Sequence edits to an 89-residue minibinder against a Bacillaceae DinB-like domain-containing protein

The target was a DinB-like domain-containing protein from Bacillaceae; its sequence may be one domain of a longer chain.

Target sequence: MIADMSQEELDYKGPNQTYNSTAQLIRHLTYVDLNWVFRIKNESIPALLEKKYGPLLDENNEIPSIVGISLKQLLSDYDEVFHMFKSVCMQLTDKHLNTIIPYENDASATIRWGIWHIADHNRYHQAHINQLRKWYKEKRKITNGKSIPTLT

Starting binder, the first reference: MKSKEFLNLMIDELELGKETLNALRDGKADDPETKKILAAKRRALTERAKALNHFNLLTTYDFFAIYGADETNEEVEEFIEKAEKLANQ

Predicted complex (target, then binder):
């Protein structure tokens, strides 16, 4: 194969630039997973990690914008949080899974639901990343068929 | 041993997600052999979820994928209870 995903594709926000980029989605997955890990542990996210990966949403209630962070860095961060998730799972018992903990907006969840939600949420955004890839390939075919100036 | 099997399945689900993202980093996401391997792993995880569930309704993953992100903890627990009842019939 085949070249690694370019920074252009990584930062691509879909048709009309109205979607979340692959970069935004990977960072978002990392933060949501991190938040669940600490929620399950009944601990606050360390301030350094909150600053690095947060917030969940920006001032406009959208996934925070990021540009120019390499895929290597984003996946290294993702893997770091995955390790924390595995560590938590190794400590959980049947009683823990049935424990109800605070979630969002005064709602509550079992730890079992939280663990399931991590897996489901990751698959959910994997589908979005796949769609972005499809759109990007279609965009590149049209661009390659016509000379279109690169914006500076 | 339901909790151990459930937790291992969730870990393996995230592992597959990580492998899928790593394929993007490594320039292998469009490689036919890589796609074949990842698809086979996905099918194996789905069969494990069905076996763990004992329900053969919708898999736990299919159910939550269909109903989306707005489901409450009560709705999830109710689904699990219904599925367990059917498995015991």
């Amino acid at each position: 194969m085949i070249a690694d995903m370019s920074q252009e594709e990584l930062d691509y926000k879909g048709p009309n630039q109205t979607y979340n980029s692959t970069a935004q989605l990977i960072r978002h997955l990392t933060y949501v997973d991190l938040n669940w890990v600490f929620r399950i542990k009944n601990e606050s996210i360390p301030a350094l990690l909150e600053k690095k990966y947060g917030p969940l949403l920006d001032e406009n209630n959208e996934i925070p914008s990021i540009v120019g962070i390499s895929l290597k860095q984003l996946l290294s961060d993702y893997d770091e949080v995955f390790h924390m998730f595995k560590s938590v799972c190794m400590q959980l018992t049947d009683k823990h899974l049935n424990t109800i903990i605070p979630y969002e907006n005064d709602a509550s969840a079992t730890i079992r639901w939280g663990i399931w939600h991590i897996a489901d949420h990751n698959r959910y955004h994997q589908a979005h990343i796949n769609q972005l890839r499809k759109w990007y390939k279609e965009k590149r075919k049209i661009t390659n068929g016509k000379s279109i100036p690169t914006l500076t | 041993m339901k909790s151990k099997e459930f937790l291992n399945l969730m870990i393996d689900e995230l592992e597959l997600g990580k492998e899928t993202l790593n394929a993007l980093r490594d320039g292998k996401a469009d490689d036919p052999e890589t796609k074949k391997i990842l698809a086979a792993k996905r099918r194996a995880l789905t069969e494990r979820a069905k076996a763990l569930n004992h329900f053969n309704l919708l898999t736990t993953y299919d159910f939550f994928a269909i109903y989306g992100a707005d489901e409450t903890n009560e709705e999830v627990e109710e689904f699990i209870e219904k599925a367990e009842k059917l498995a015991n019939q």

All structures, contacts and affinity effects described here were computed by models, and none has been tested at the bench.

Step 1. The edits N22->Y/D30->Y were made to the starting binder. Together they were expected to reduce affinity, and the reference was unchanged. Binder residue 22, in helix 1, had only grazed target L75; the tyrosine packed against it. Binder D30, in a loop, had formed salt bridges with target R133 and K137. Y30 still lay against both and hydrogen-bonded to target E9, but an uncharged ring cannot replace the acid's salt bridges, which may explain the fall. The binding pose also shifted, and the backbone hydrogen bond from binder G27 to target D4 was lost.

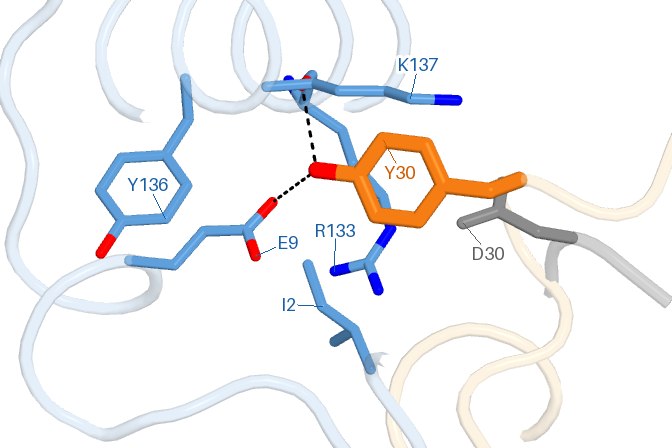
Close-up of D30->Y, with the old side chain in gray, the new one in orange and target residues I2, E9, R133, Y136 and K137 in blue. In every panel, a dashed line is a polar contact in that particular model; the discussion ignores those that don't recur across predictions.

Step 2. Four edits, D30->Q/T46->A/V76->I/E77->K, were combined on the same reference. The set was predicted to be neutral, so it was not carried forward. Q30 kept only faint contact with target D4, R133 and K137, and the salt bridges of D30 disappeared. Binder positions 46, 76 and 77, all in helices, had no steady target contact before or after. The pose moved, and binder E13 gained a salt bridge with target R123, which may have offset the charge pairing lost at position 30.

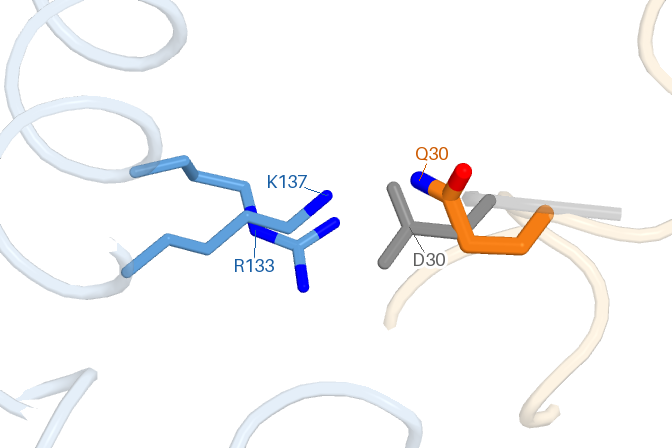
Close-up of D30->Q beside target residues R133 and K137.

Step 3. The pair K18->I/L21->F, both in helix 1, was predicted to be beneficial, and the edited binder became the new reference. Binder K18 had packed on target Y78, D79 and F82 and paired its charge with D79. I18 gave up that salt bridge but stayed against Y78 and F82. F21 kept the contacts of L21 with target L75, Y78 and Q126 and added I26, L29 and I129. A larger aromatic side chain reaching more nonpolar surface is a plausible source of the gain, though the two edits were not tested apart.

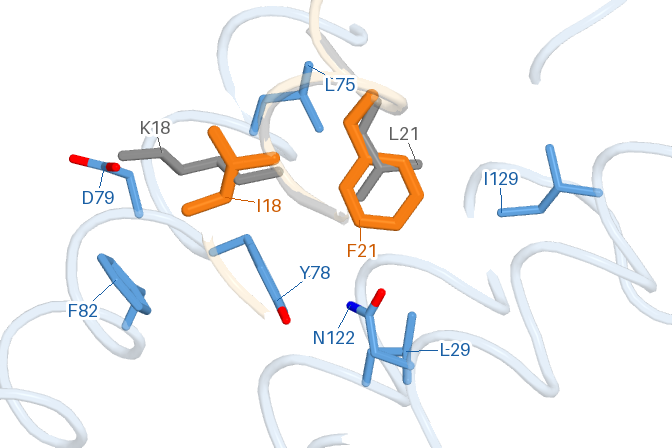
Close-up of K18->I and L21->F with target residues L29, L75, Y78, D79, F82, N122 and I129.

Step 4. With M10->L/N73->Q, predicted affinity fell by a large margin, and the reference stayed in place. Binder residue 10, in helix 1, packed on target I115 and W116 as either methionine or leucine. In helix 3, Q73 lost the contact that N73 had made with target Q131. The pose shifted, and two unedited neighbors suffered: binder F6 came away from I115 and W116, and binder I11 from F82. Lost nonpolar packing may have contributed, but the contacts do not account for so large a drop.

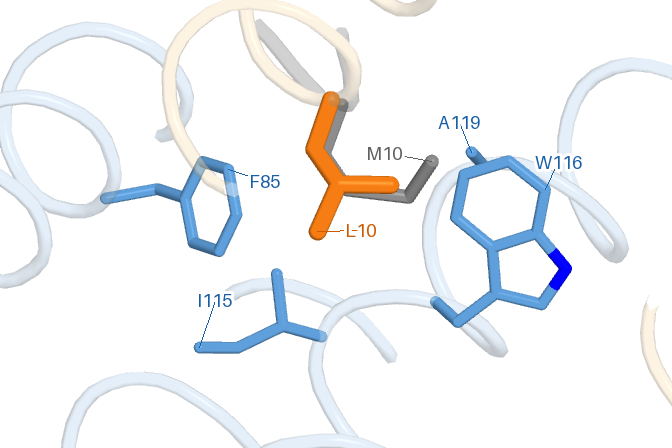
Close-up of M10->L with target residues F85, I115, W116 and A119.

Step 5. The edits L7->I/E13->D/T20->I/Y67->P were expected to enhance affinity as a set, and all four were carried into a new reference. In helix 1, I7 held target C89 and L97, gained M90 and released L92 and I115. D13 preserved the salt bridge with target R123 but not the packing on A119. I20 touched target Q126 more weakly than T20 had, and loop position 67 had no steady contact either way. Elsewhere, binder L57 packed on target W116 and L58 on R123. These added contacts may have helped, but nothing shows which edit mattered.

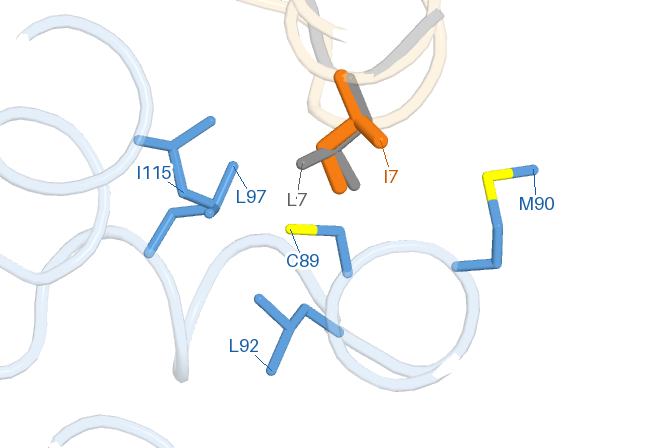
Close-up of L7->I with target residues C89, M90, L92, L97 and I115.

Step 6. The edits N8->D/L57->F were predicted to be neutral together, and the reference was kept. Binder residue 8, in helix 1, merely brushed target M90 as asparagine and as aspartate. Loop residue 57 packed on target W116 in both forms. Both leucine and phenylalanine are nonpolar, which fits the absence of a clear change.

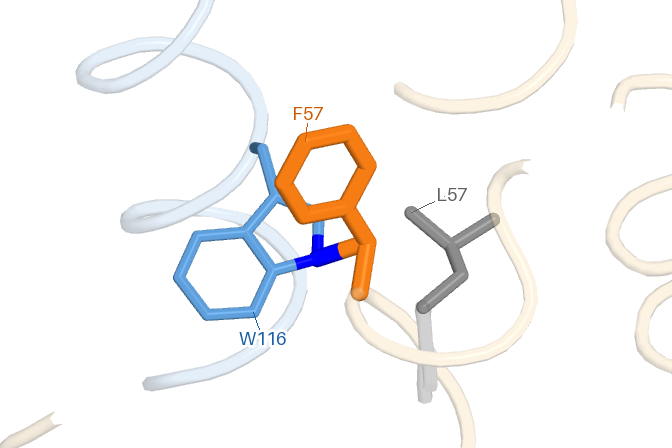
Close-up of L57->F against target residue W116.

Step 7. Predicted affinity declined with L14->S/K28->W, and neither edit was retained. Binder L14, in helix 1, had packed on target F82, F85, I118, A119 and N122; of these, S14 kept only F82. In the loop after the helix, W28 found a new contact with target I2, where K28 had made none. The likely reason for the decline is that a small, polar serine covers much less of this largely nonpolar patch than leucine does.

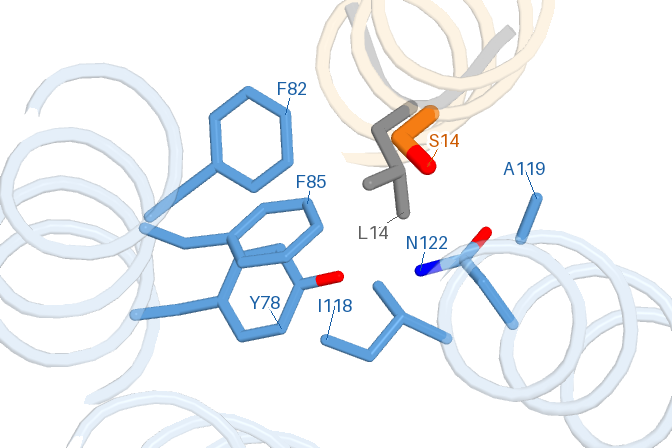
Close-up of L14->S with target residues Y78, F82, F85, I118, A119 and N122.

Step 8. The combination K2->R/D13->H/L58->E/Q89->M was predicted to be neutral and was set aside. H13 lost the salt bridge of D13 with target R123 and only grazed A119. E58 made no steady contact, whereas L58 had packed on R123. Near the chain ends, R2 lost a faint touch on target D94 and M89 gained one on E104. The pose shifted: binder M10 added target A119 and binder F79 added R123, while binder L57 left W116. These gains may have balanced the losses.

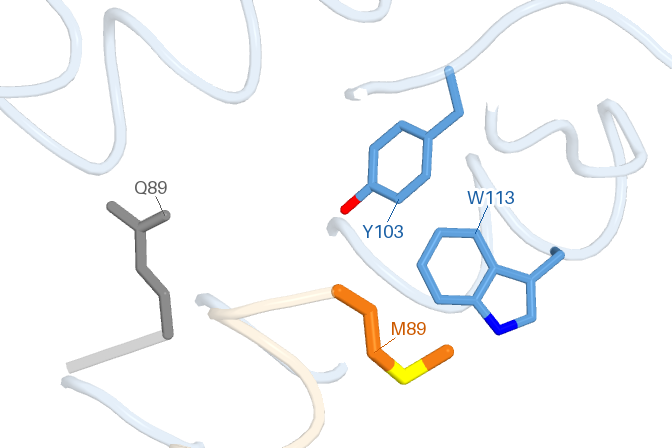
Close-up of Q89->M, the old binder laid onto the new pose, with target residues Y103 and W113.

Step 9. The pair R25->F/I80->E was expected to reduce affinity, leaving the reference as it was. Binder R25, in helix 1, had packed on target L71 and L75. F25 kept both and added M5, T22 and I26, along with a backbone-to-backbone hydrogen bond with D4. In helix 3, E80 exchanged the packing of I80 on target Q131 for faint touches on A127 and H128. Binder F21 also lost L75, and L58 lost R123. With more contacts at position 25 yet a worse prediction, the contact changes do not settle the cause.

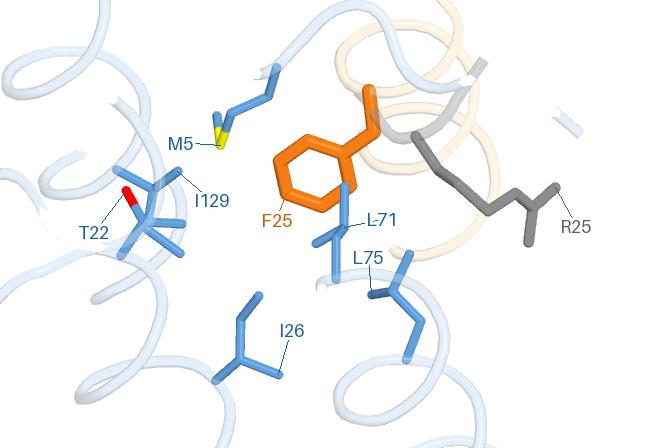
Close-up of R25->F with target residues M5, T22, I26, L71, L75 and I129.

Step 10. L57->F/K82->E left predicted affinity essentially unchanged, and the reference stood. This time F57 packed on target R123 instead of W116, and binder L58 no longer packed on R123. In helix 3, E82 packed on target H128, while K82 had just touched Y124. One contact with R123 thus replaced another, consistent with a neutral result.

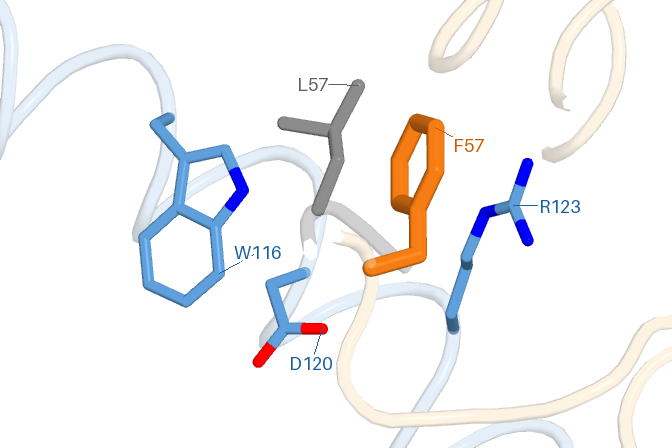
Close-up of L57->F with target residues W116, D120 and R123.

Step 11. The four edits E15->M/L24->K/D26->H/F79->N were predicted to be strongly deleterious, and none was adopted. In helix 1, M15 still packed on target F82 but lost the salt bridge of E15 with K86. K24 formed a hydrogen bond to target N130 in place of the packing of L24 on M5 and R133. H26 made only faint contacts, as D26 had. In helix 3, N79 lost the contact of F79 with target A127. The pose shifted, binder I11 lost F82 and F85, and F21 lost Q126. Replacing two nonpolar side chains with polar ones probably weakened the packing, but the edits cannot be ranked.

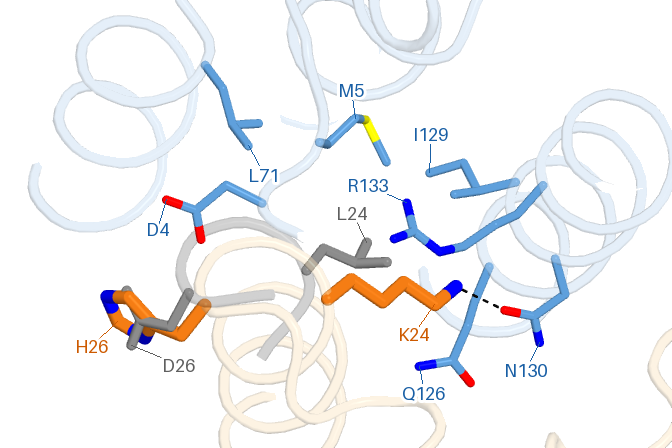
Close-up of L24->K and D26->H with target residues D4, M5, L71, Q126, I129, N130 and R133.

Step 12. For M10->F/D13->Y/G17->T/N22->V, all in helix 1, a large loss of affinity was predicted, and the reference was not replaced. F10 kept target I115 and W116 and added A119. Y13 packed on A119 but gave up the salt bridge with R123. T17 packed on target Y78, and V22 grazed L75 much as N22 had. As the pose moved, binder F6 and L57 both lost W116, and L14 lost A119. The larger side chains may have disturbed neighboring packing, though no single edit can be blamed.

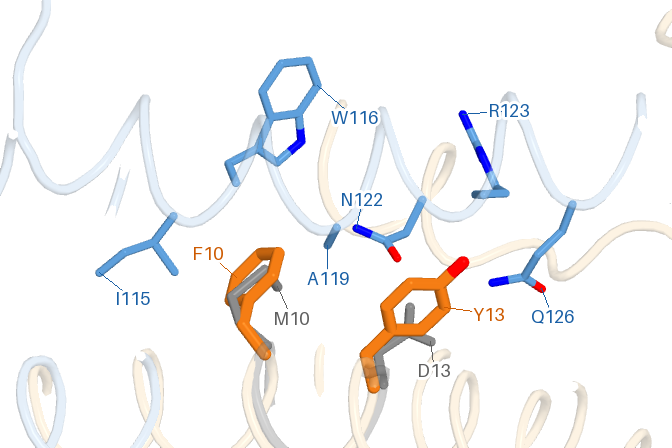
Close-up of M10->F and D13->Y with target residues I115, W116, A119, N122, R123 and Q126.

Step 13. M1->Q/G27->I/R42->K/D62->Y was also expected to reduce affinity greatly, and the reference held. In the reference, the backbone of loop residue G27 hydrogen-bonded to target D4. Binder R42, in helix 2, packed on target R123 despite their like charges and hydrogen-bonded to Q126. M1 and D62 made only slight contacts. The model could not place the edited binder on the target with confidence, so its new contacts cannot be read and the cause remains open.

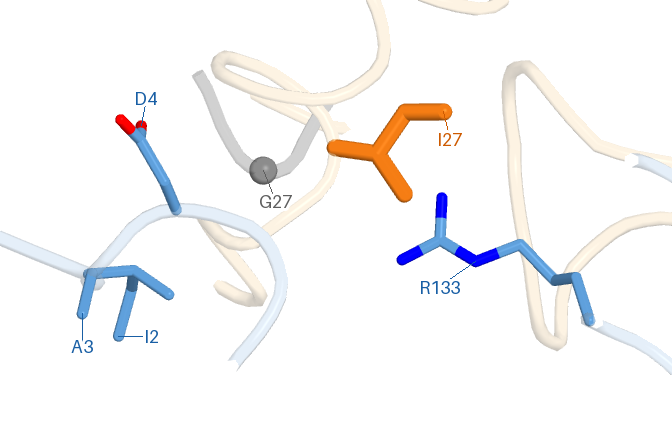
Close-up of G27->I with target residues I2, A3, D4 and R133.

Step 14. The edits I7->M/V76->I were predicted to be deleterious, and the reference was retained. M7 kept target C89 and L97 but exchanged M90 for L92. In helix 3, I76 packed on target N130, Q131 and K134, where V76 had barely met K134. Methionine is more flexible than isoleucine, which may have cost some packing quality at position 7, but the contact lists alone do not explain the decline.

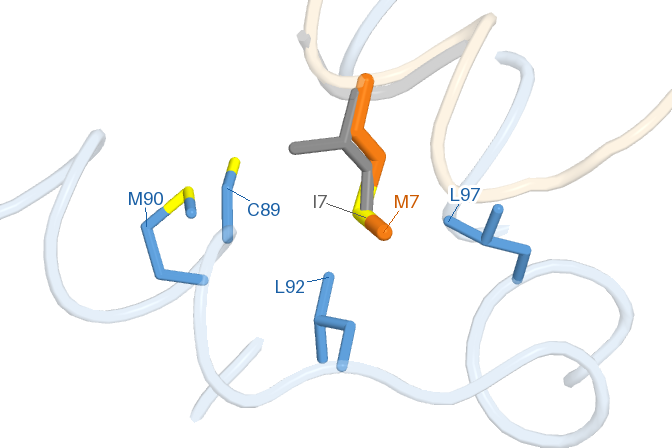
Close-up of I7->M with target residues C89, M90, L92 and L97.

Step 15. With M1->A/M10->R/D13->S/L86->R, predicted affinity dropped, and the reference remained unchanged. R10 still packed on target I115 and W116 and added A119. S13 lost the salt bridge with R123, and R86, in helix 3, lost the packing of L86 on Y124. A1 kept a faint touch on D94 but not on R112. The pose shifted, and binder I11, L58 and F79 lost F85, R123 and A127, respectively. Placing a charged arginine against a nonpolar patch is one plausible cost among several.

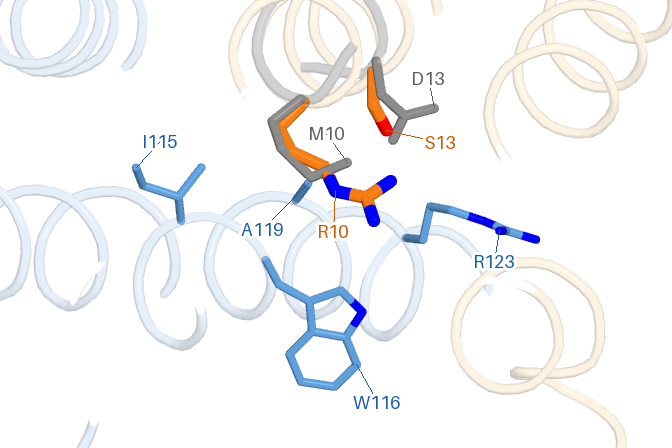
Close-up of M10->R and D13->S with target residues I115, W116, A119 and R123.

The best design overall was the reference set at step 5. It differs from the starting binder by L7->I, E13->D, K18->I, T20->I, L21->F and Y67->P, and its predicted affinity is higher.

Final binder: MKSKEFINLMIDDLELGIEIFNALRDGKADDPETKKILAAKRRALTERAKALNHFNLLTTYDFFAIPGADETNEEVEEFIEKAEKLANQ

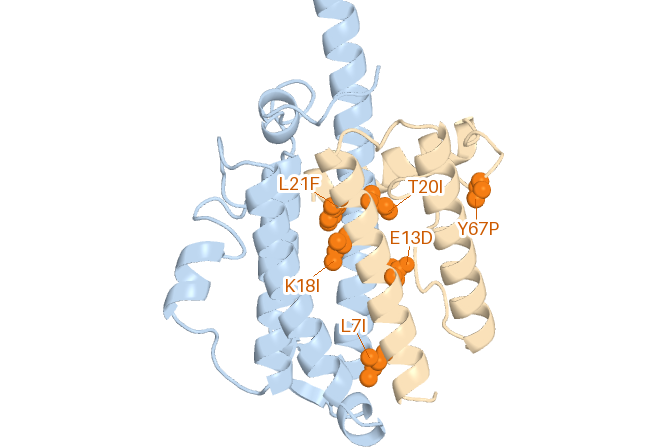
The whole final complex, with the target in pale blue, the binder in pale orange and the side chains that differ from the start as orange spheres.

What this target wants from a binder

The predictions favor a first helix that presents a nonpolar face to the target. Binder F6, I7, M10, I11, L14, I18 and F21 carry most of it, meeting target residues that include L75, Y78, F82, F85, C89, L97, I115 and W116. Position 21 appears to suit a large aromatic and position 18 a nonpolar side chain, though these were tested only together. Isoleucine is favored at position 7, again from combined edits. Methionine is the safest choice at position 10, since leucine, phenylalanine and arginine all appeared in sets predicted to be worse. Leucine at position 14 is better kept than replaced by serine.

Charge seems to matter at the edges, with less certainty. An acid at position 13 can pair with target R123, yet one set lacking it was predicted to be neutral. An acid at position 30 can pair with R133 and K137; tyrosine there accompanied a loss, but glutamine did not. Position 57 accepted leucine or phenylalanine.

The predictions advise against putting small or polar side chains into the nonpolar face, and against judging an edit by its contact count alone: several sets gained contacts and were still expected to bind less well.